A tryptophan in a loop of the target, a CENP-V/GFA domain-containing protein from Alphaproteobacteria, offers its broad aromatic ring to a helical minibinder of 70 residues. The structures and changes in binding described here all come from computation, not from experiment.

Target sequence: MVHLTGNCMCGAVAWTYSGALTRNLVCHCADCQRATSSPVTAFLGMKPEHLNWTGEIVHYESTPGTFRGFCSSCGTRLYFRSRKWPLEIHVHAATMTDPGEYQPDAQVFMRSRVKWLDRLQSLPAHQGFQQAPSNSADTP

Starting binder: MKDFKKIAKNMSEEEIDELISKFDGESAEILEAILDELIEEKITNEEFLEQIFEFYTPEEQEIILKFLNQ

That tryptophan is Trp85, and the binder's third helix lies against it through Glu29, Ile30 and Ala33. On the same helix, Glu26 reaches the target's Ser62, Thr63 and Arg68, while the fourth helix meets the target's Arg83 and Lys84. Each variant is compared with the parent, the best design so far, and all substitutions are in the binder.

Ala28→Glu with Glu37→Ser is predicted to diminish binding. Ala28 rests against the target's Phe109, and Glu37 forms a salt bridge with its Lys84. The variant has no reliable docked model, but putting a charge beside an aromatic ring and removing an ion pair are both plausible costs.

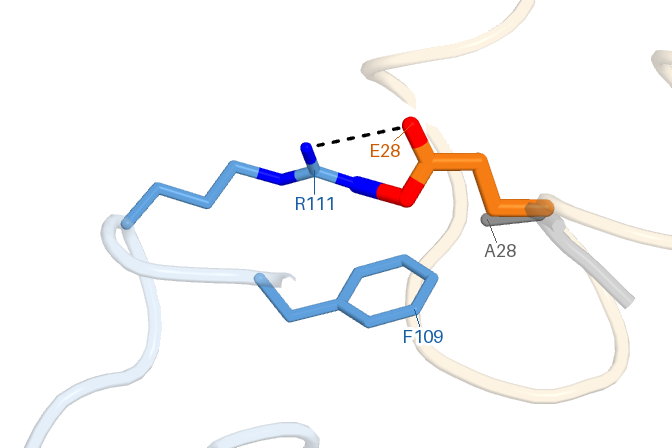
Ala28→Glu near the target's Phe109 and Arg111, with the old side chain in gray, the new one in orange and target residues in blue. The close-ups each come from a single predicted structure, whose polar contacts are dashed; only those that persist from model to model count as bonds in the text.

Asp24→Ser with Glu26→Asp leaves predicted binding about level, and the parent stays. Loop residue 24 gives up its hydrogen bond to the target's Ser112. The shorter Asp26 keeps the target's Arg68 and Ser62 but no longer reaches Thr63. Elsewhere, Ala28 leaves the target's Phe109 and Glu32 pairs with its Arg111, so losses and gains may cancel.

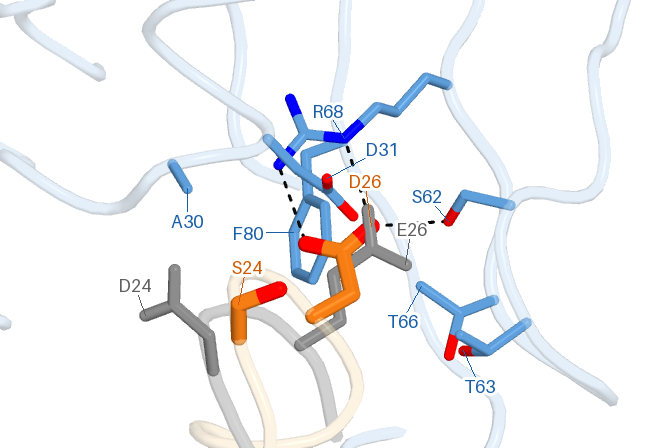
Glu26→Asp and Asp24→Ser with the target's Asp31, Ser62, Thr63, Arg68 and Phe80.

A variant carrying Glu37→Arg and Phe55→His scores below the parent and cannot be placed with confidence. Arginine puts a positive charge where glutamate paired with the target's Lys84. Histidine is smaller and more polar than Phe55, which lies across the target's Gly65, Arg83 and Lys84.

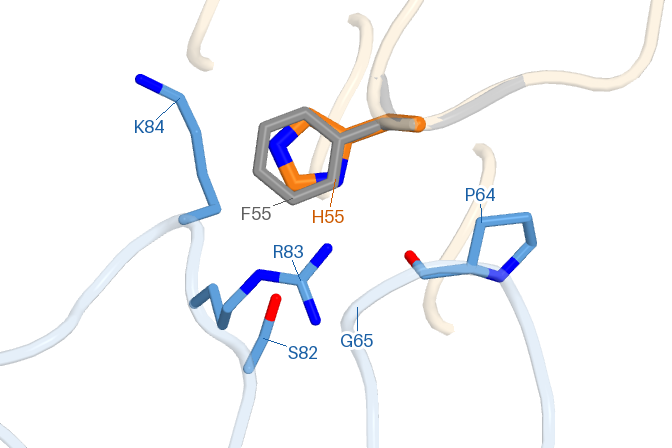
Phe55→His overlaid on the parent's pose, near the target's Gly65, Arg83 and Lys84.

Combining Ile30→Leu with Glu37→Asn is expected to diminish binding. Ile30 nestles against the target's Lys84 and Trp85, and leucine, though equally hydrophobic, branches differently. Asparagine lacks the charge for the Lys84 salt bridge. With the docking uncertain, either could be responsible.

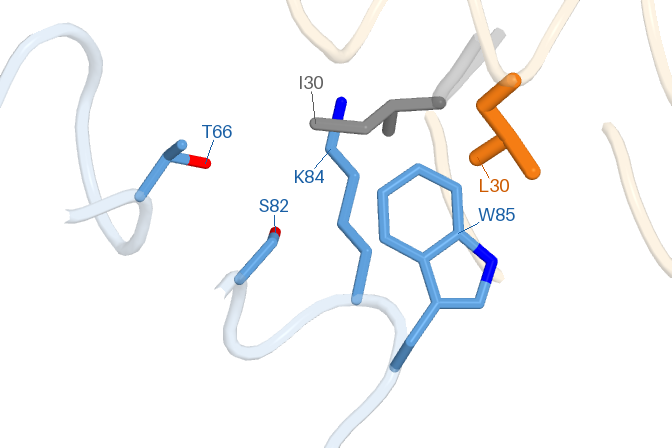
Ile30→Leu beside the target's Lys84 and Trp85.

Ala33→Ser with Phe55→His also scores lower, without a dependable model of the complex. Ala33 sets its methyl group against the target's Trp85. Both substitutions make a nonpolar contact more polar, which may make it costlier to shed water there.

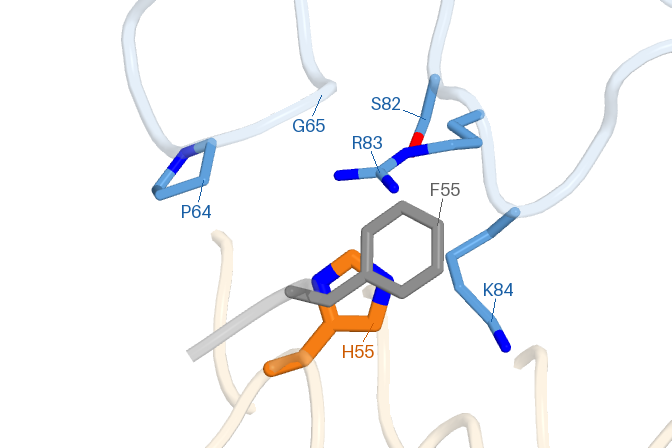
Phe55→His with the target's Pro64, Gly65, Arg83 and Lys84.

Predicted binding falls with Ile30→Leu and Phe55→Asp. Aspartate might seem a match for the target's Arg83 and Lys84, but it cannot cover their hydrocarbon stems as a phenyl ring can. This is only an inference, since position 30 changes too and the pose is unresolved.

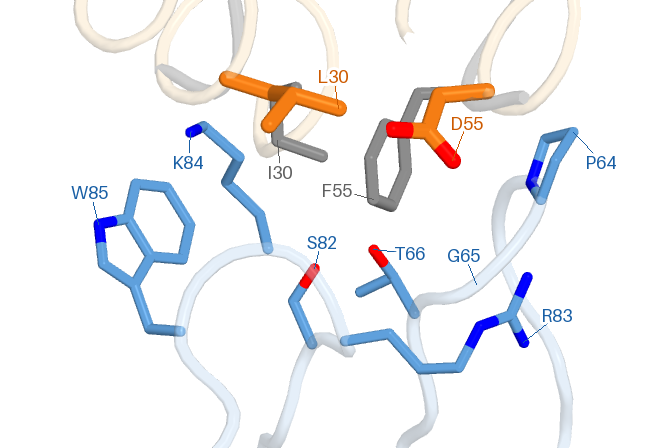
Phe55→Asp and Ile30→Leu superimposed on the parent's pose, with the target's Arg83, Lys84 and Trp85.

Together, Phe23→Met, Gly25→Phe and Glu37→Met score below the parent, with no trustworthy placement. Phe23 only grazes the target's Arg111. Gly25 sits near the target's Cys29, Asp31 and Phe109, where a ring may not fit, and Met37 cannot form an ion pair.

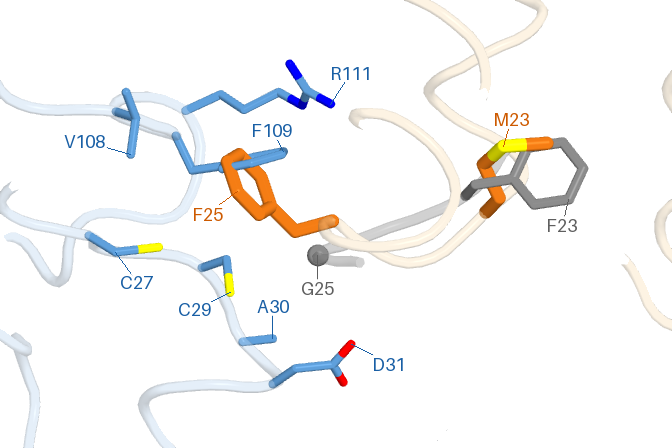
Gly25→Phe and Phe23→Met overlaid on the parent's pose, near the target's Cys29, Asp31, Phe109 and Arg111.

Phe23→Leu, Glu37→Ser and Gln51→Asn are jointly predicted to diminish binding. In the parent, the target's Lys84 receives a salt bridge from Glu37 and a hydrogen bond from Gln51. Shortening both side chains could leave it without partners, though the model is too uncertain to show this.

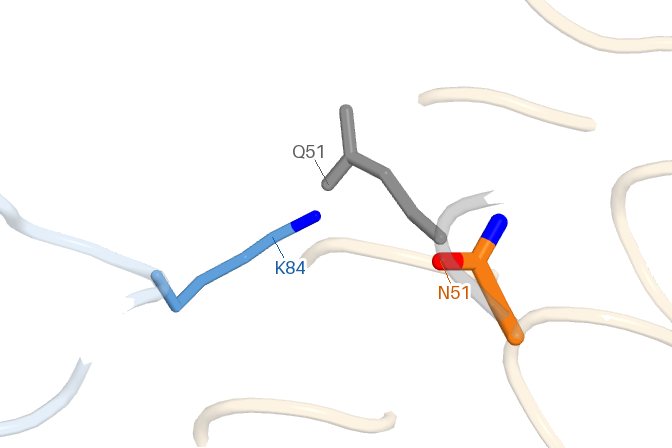
Gln51→Asn and the target's Lys84.

The pair Gly25→Asn and Ile34→Phe scores lower and finds no clear docking position. Asparagine adds bulk where the third helix begins close to the target, and phenylalanine enlarges a residue already touching the target's Lys84. Crowding is possible at either site.

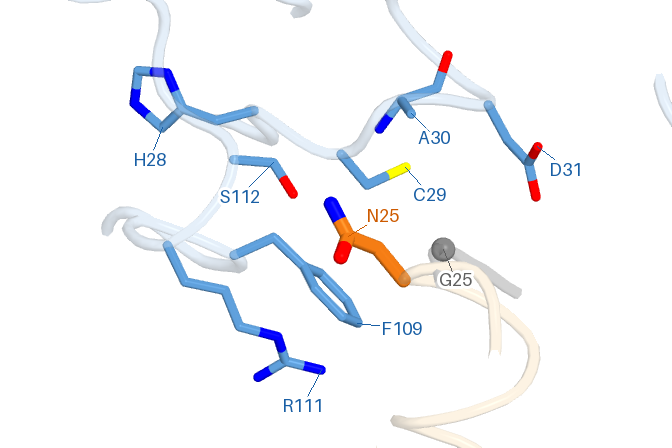
Gly25→Asn laid onto the parent's pose, near the target's Cys29, Asp31 and Phe109.

With Glu54→Ile and Phe55→Met, modelled binding weakens and the pose is in doubt. Isoleucine cannot keep Glu54's salt bridge to the target's Arg83. Methionine remains hydrophobic but lacks the flat face of Phe55.

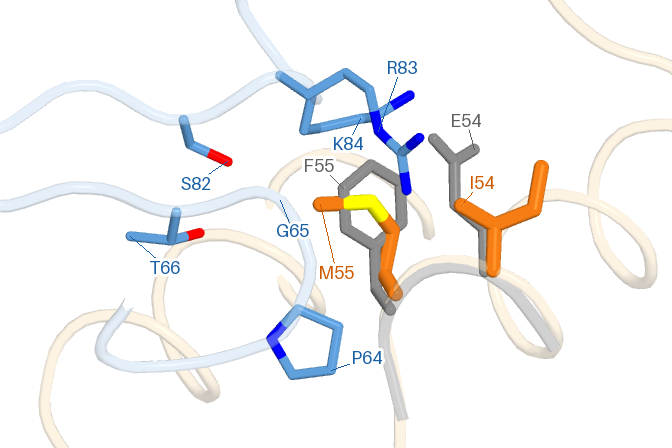
Phe55→Met and Glu54→Ile with the target's Gly65, Arg83 and Lys84.

Ala33→Ser with Glu37→Arg scores below the parent. No reliable complex emerges, but a hydroxyl beside the target's Trp85 and a like charge beside its Lys84 could each disturb this loop's fit to the binder.

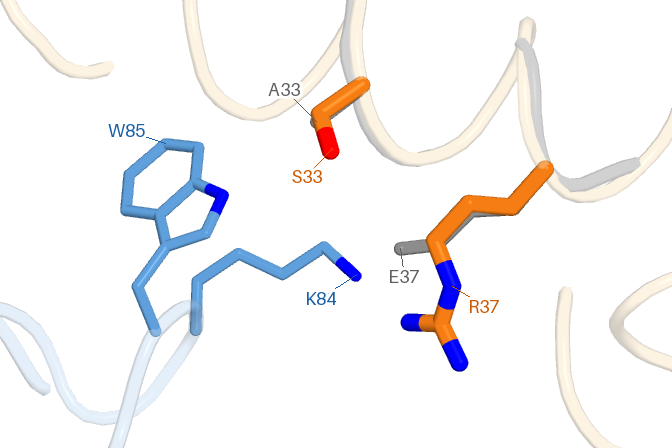
Glu37→Arg and Ala33→Ser overlaid on the parent's pose, beside the target's Lys84 and Trp85.

Ile20→Glu with Glu26→Tyr is predicted to diminish binding, and the docking is again unclear. Ile20 only skims the target's Arg111, whereas Glu26 bonds with its Ser62, Thr63 and Arg68. Aspartate keeps part of that network, but a bulky, neutral tyrosine probably cannot.

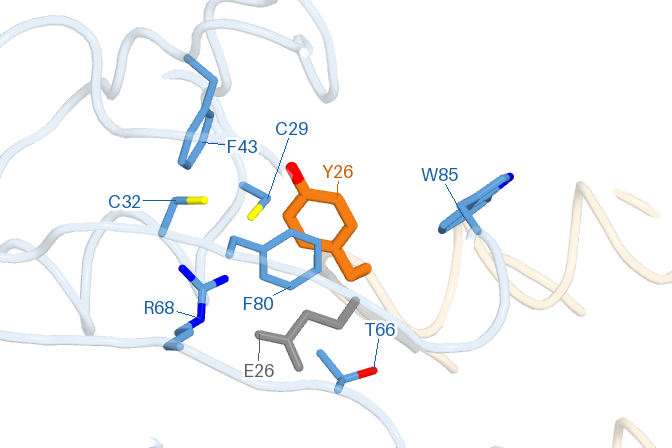
Glu26→Tyr among the target's Thr66, Arg68, Phe80 and Trp85.

The combination of Asp24→Glu, Gly25→Leu and Glu54→Tyr scores lower too. It lengthens the hydrogen-bond partner of the target's Ser112, adds bulk at position 25 and removes the charge facing the target's Arg83. Without a credible pose, these effects cannot be separated.

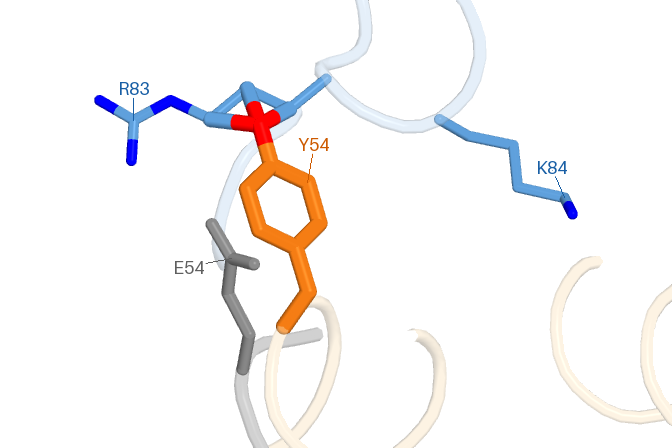
Glu54→Tyr near the target's Arg83 and Lys84.

Asp24→Ser with Glu29→Met is predicted to boost binding greatly, and this variant becomes the parent. Glu29 lay against the target's Trp85 and Phe109. Methionine keeps both and also reaches Phe80, placing a flexible, nonpolar chain among aromatic rings where a carboxylate had been. As in the earlier Ser24 variant, the bond to the target's Ser112 goes and Glu32 pairs with its Arg111. That variant scored level, which points toward Met29, although neither substitution is tested alone.

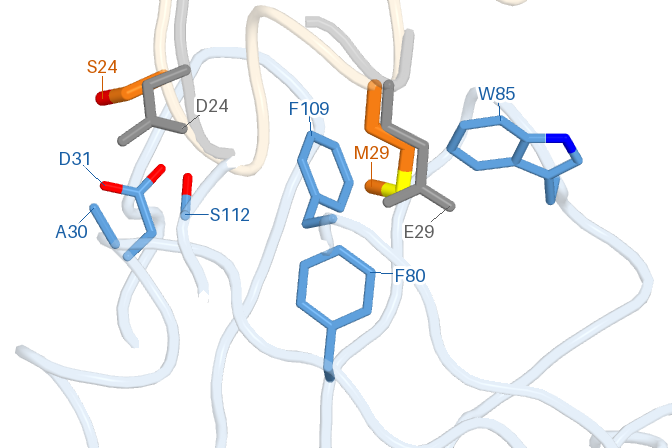
Glu29→Met and Asp24→Ser with the target's Asp31, Phe80, Trp85, Phe109 and Ser112.

Gln51→Trp with Glu54→Lys scores far below the new parent and has no convincing pose. A large ring replaces the amide bonded to the target's Lys84, and a positive charge replaces the partner of its Arg83. Crowding and repulsion may both contribute.

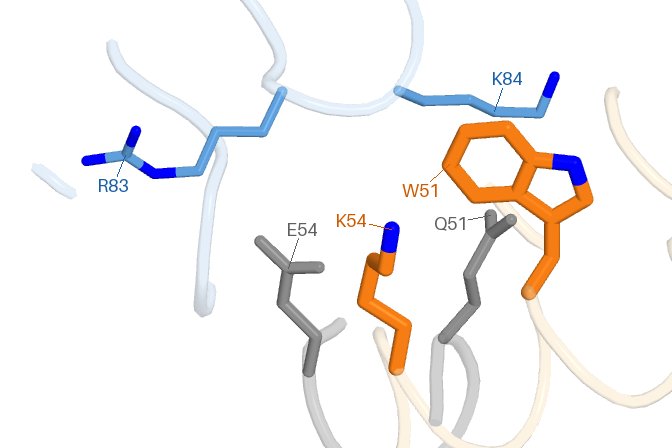
Gln51→Trp and Glu54→Lys beside the target's Arg83 and Lys84.

Phe4→Tyr with Tyr56→Thr scores above the parent, and both are carried forward. Position 4, in the first helix, makes no lasting contact with the target, and loop position 56 only brushes its Pro64 before and after. The salt bridges from Glu32 and Glu54 even drop out of this model, so the contacts do not explain the gain.

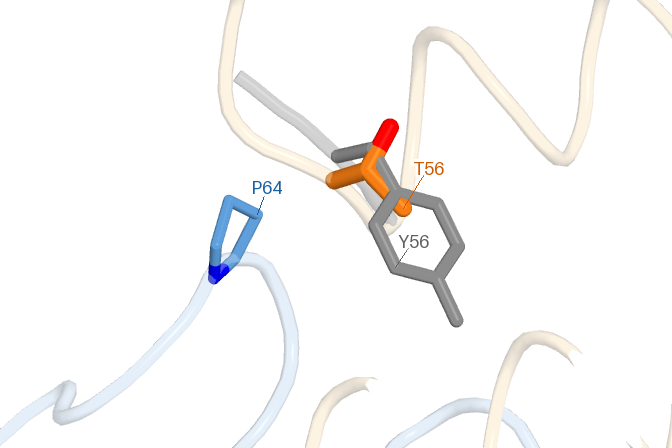
Tyr56→Thr near the target's Pro64.

Lys2→Ile, Asp17→Glu and Glu60→Gln together are predicted to boost binding, giving the next parent. Asp17, in the second helix, had no stable partner on the target, but the longer glutamate forms a salt bridge with Arg111. Positions 2 and 60 remain out of contact, and Ile30 slips off the target's Lys84. The new ion pair is a plausible cause, though it arrives with other changes.

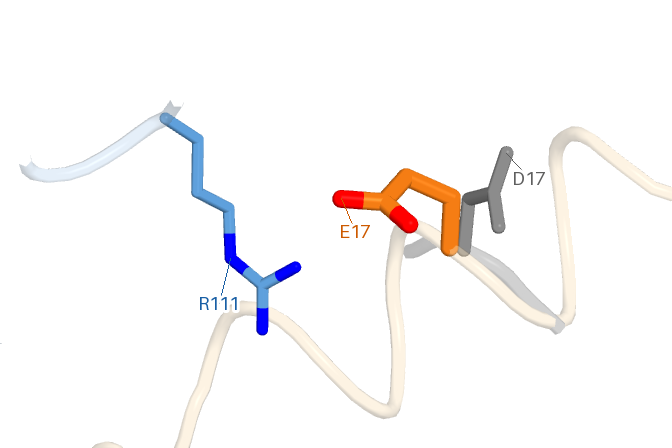
Asp17→Glu and the target's Arg111.

Glu54→Leu with Phe55→Glu is expected to diminish binding sharply. The salt bridge from Glu54 to the target's Arg83, present again in the parent, is lost, and Glu55 makes only glancing contact with the target's Thr63 and Lys84. Ile30 also leaves the target's Trp85, and Thr57 leaves its Pro64. Moving the acid along by one position apparently replaces neither the ion pair nor the ring.

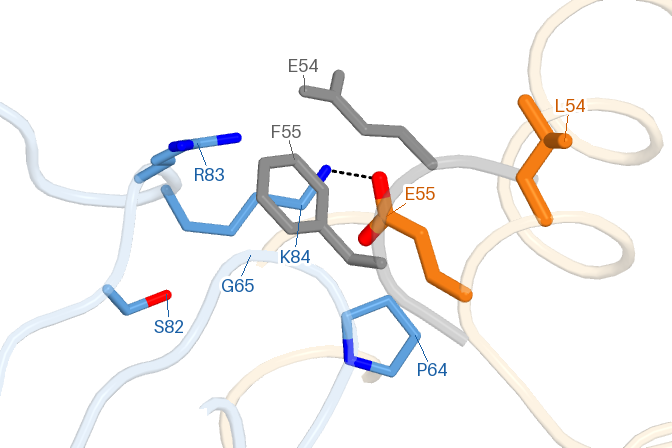
Phe55→Glu and Glu54→Leu with the target's Pro64, Gly65, Arg83 and Lys84.

The best design carries Lys2→Ile, Phe4→Tyr, Asp17→Glu, Asp24→Ser, Glu29→Met, Tyr56→Thr and Glu60→Gln. It scores far above the starting binder, and its interface is modelled with confidence.

Final binder: MIDYKKIAKNMSEEEIEELISKFSGESAMILEAILDELIEEKITNEEFLEQIFEFTTPEQQEIILKFLNQ

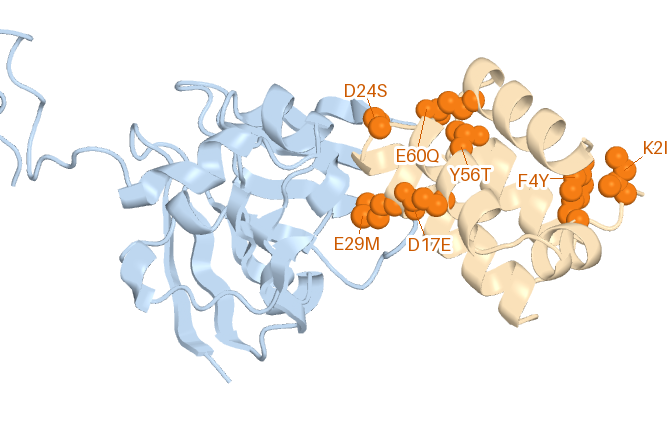
The whole final complex, with the target in pale blue, the binder in pale orange and side chains that differ from the start as orange spheres.

For this target, the predictions favor a nonpolar center surrounded by well-placed acids. Met29 fits among the target's Phe80, Trp85 and Phe109, supported by Ala28, Ile30 and Ala33. Glu26 serves the target's Ser62, Thr63 and Arg68, and aspartate appears tolerable there. Glu17, Glu37 and Glu54 meet the target's Arg111, Lys84 and Arg83, respectively, while Gln51 adds a hydrogen bond to Lys84 and Phe55 covers the same loop. Small residues suit positions 24 and 25, where Ser24 and the backbone of Gly25 bond to the target's Asp31 in the final model.

Because substitutions always come in groups, the cautions are inferences. The predictions disfavor bulk at position 25, added polarity at 28 or 33, loss of the acid at 26, 37 or 54, and replacement of the phenyl ring at 55, even with an acid that would seem to suit the basic residues nearby.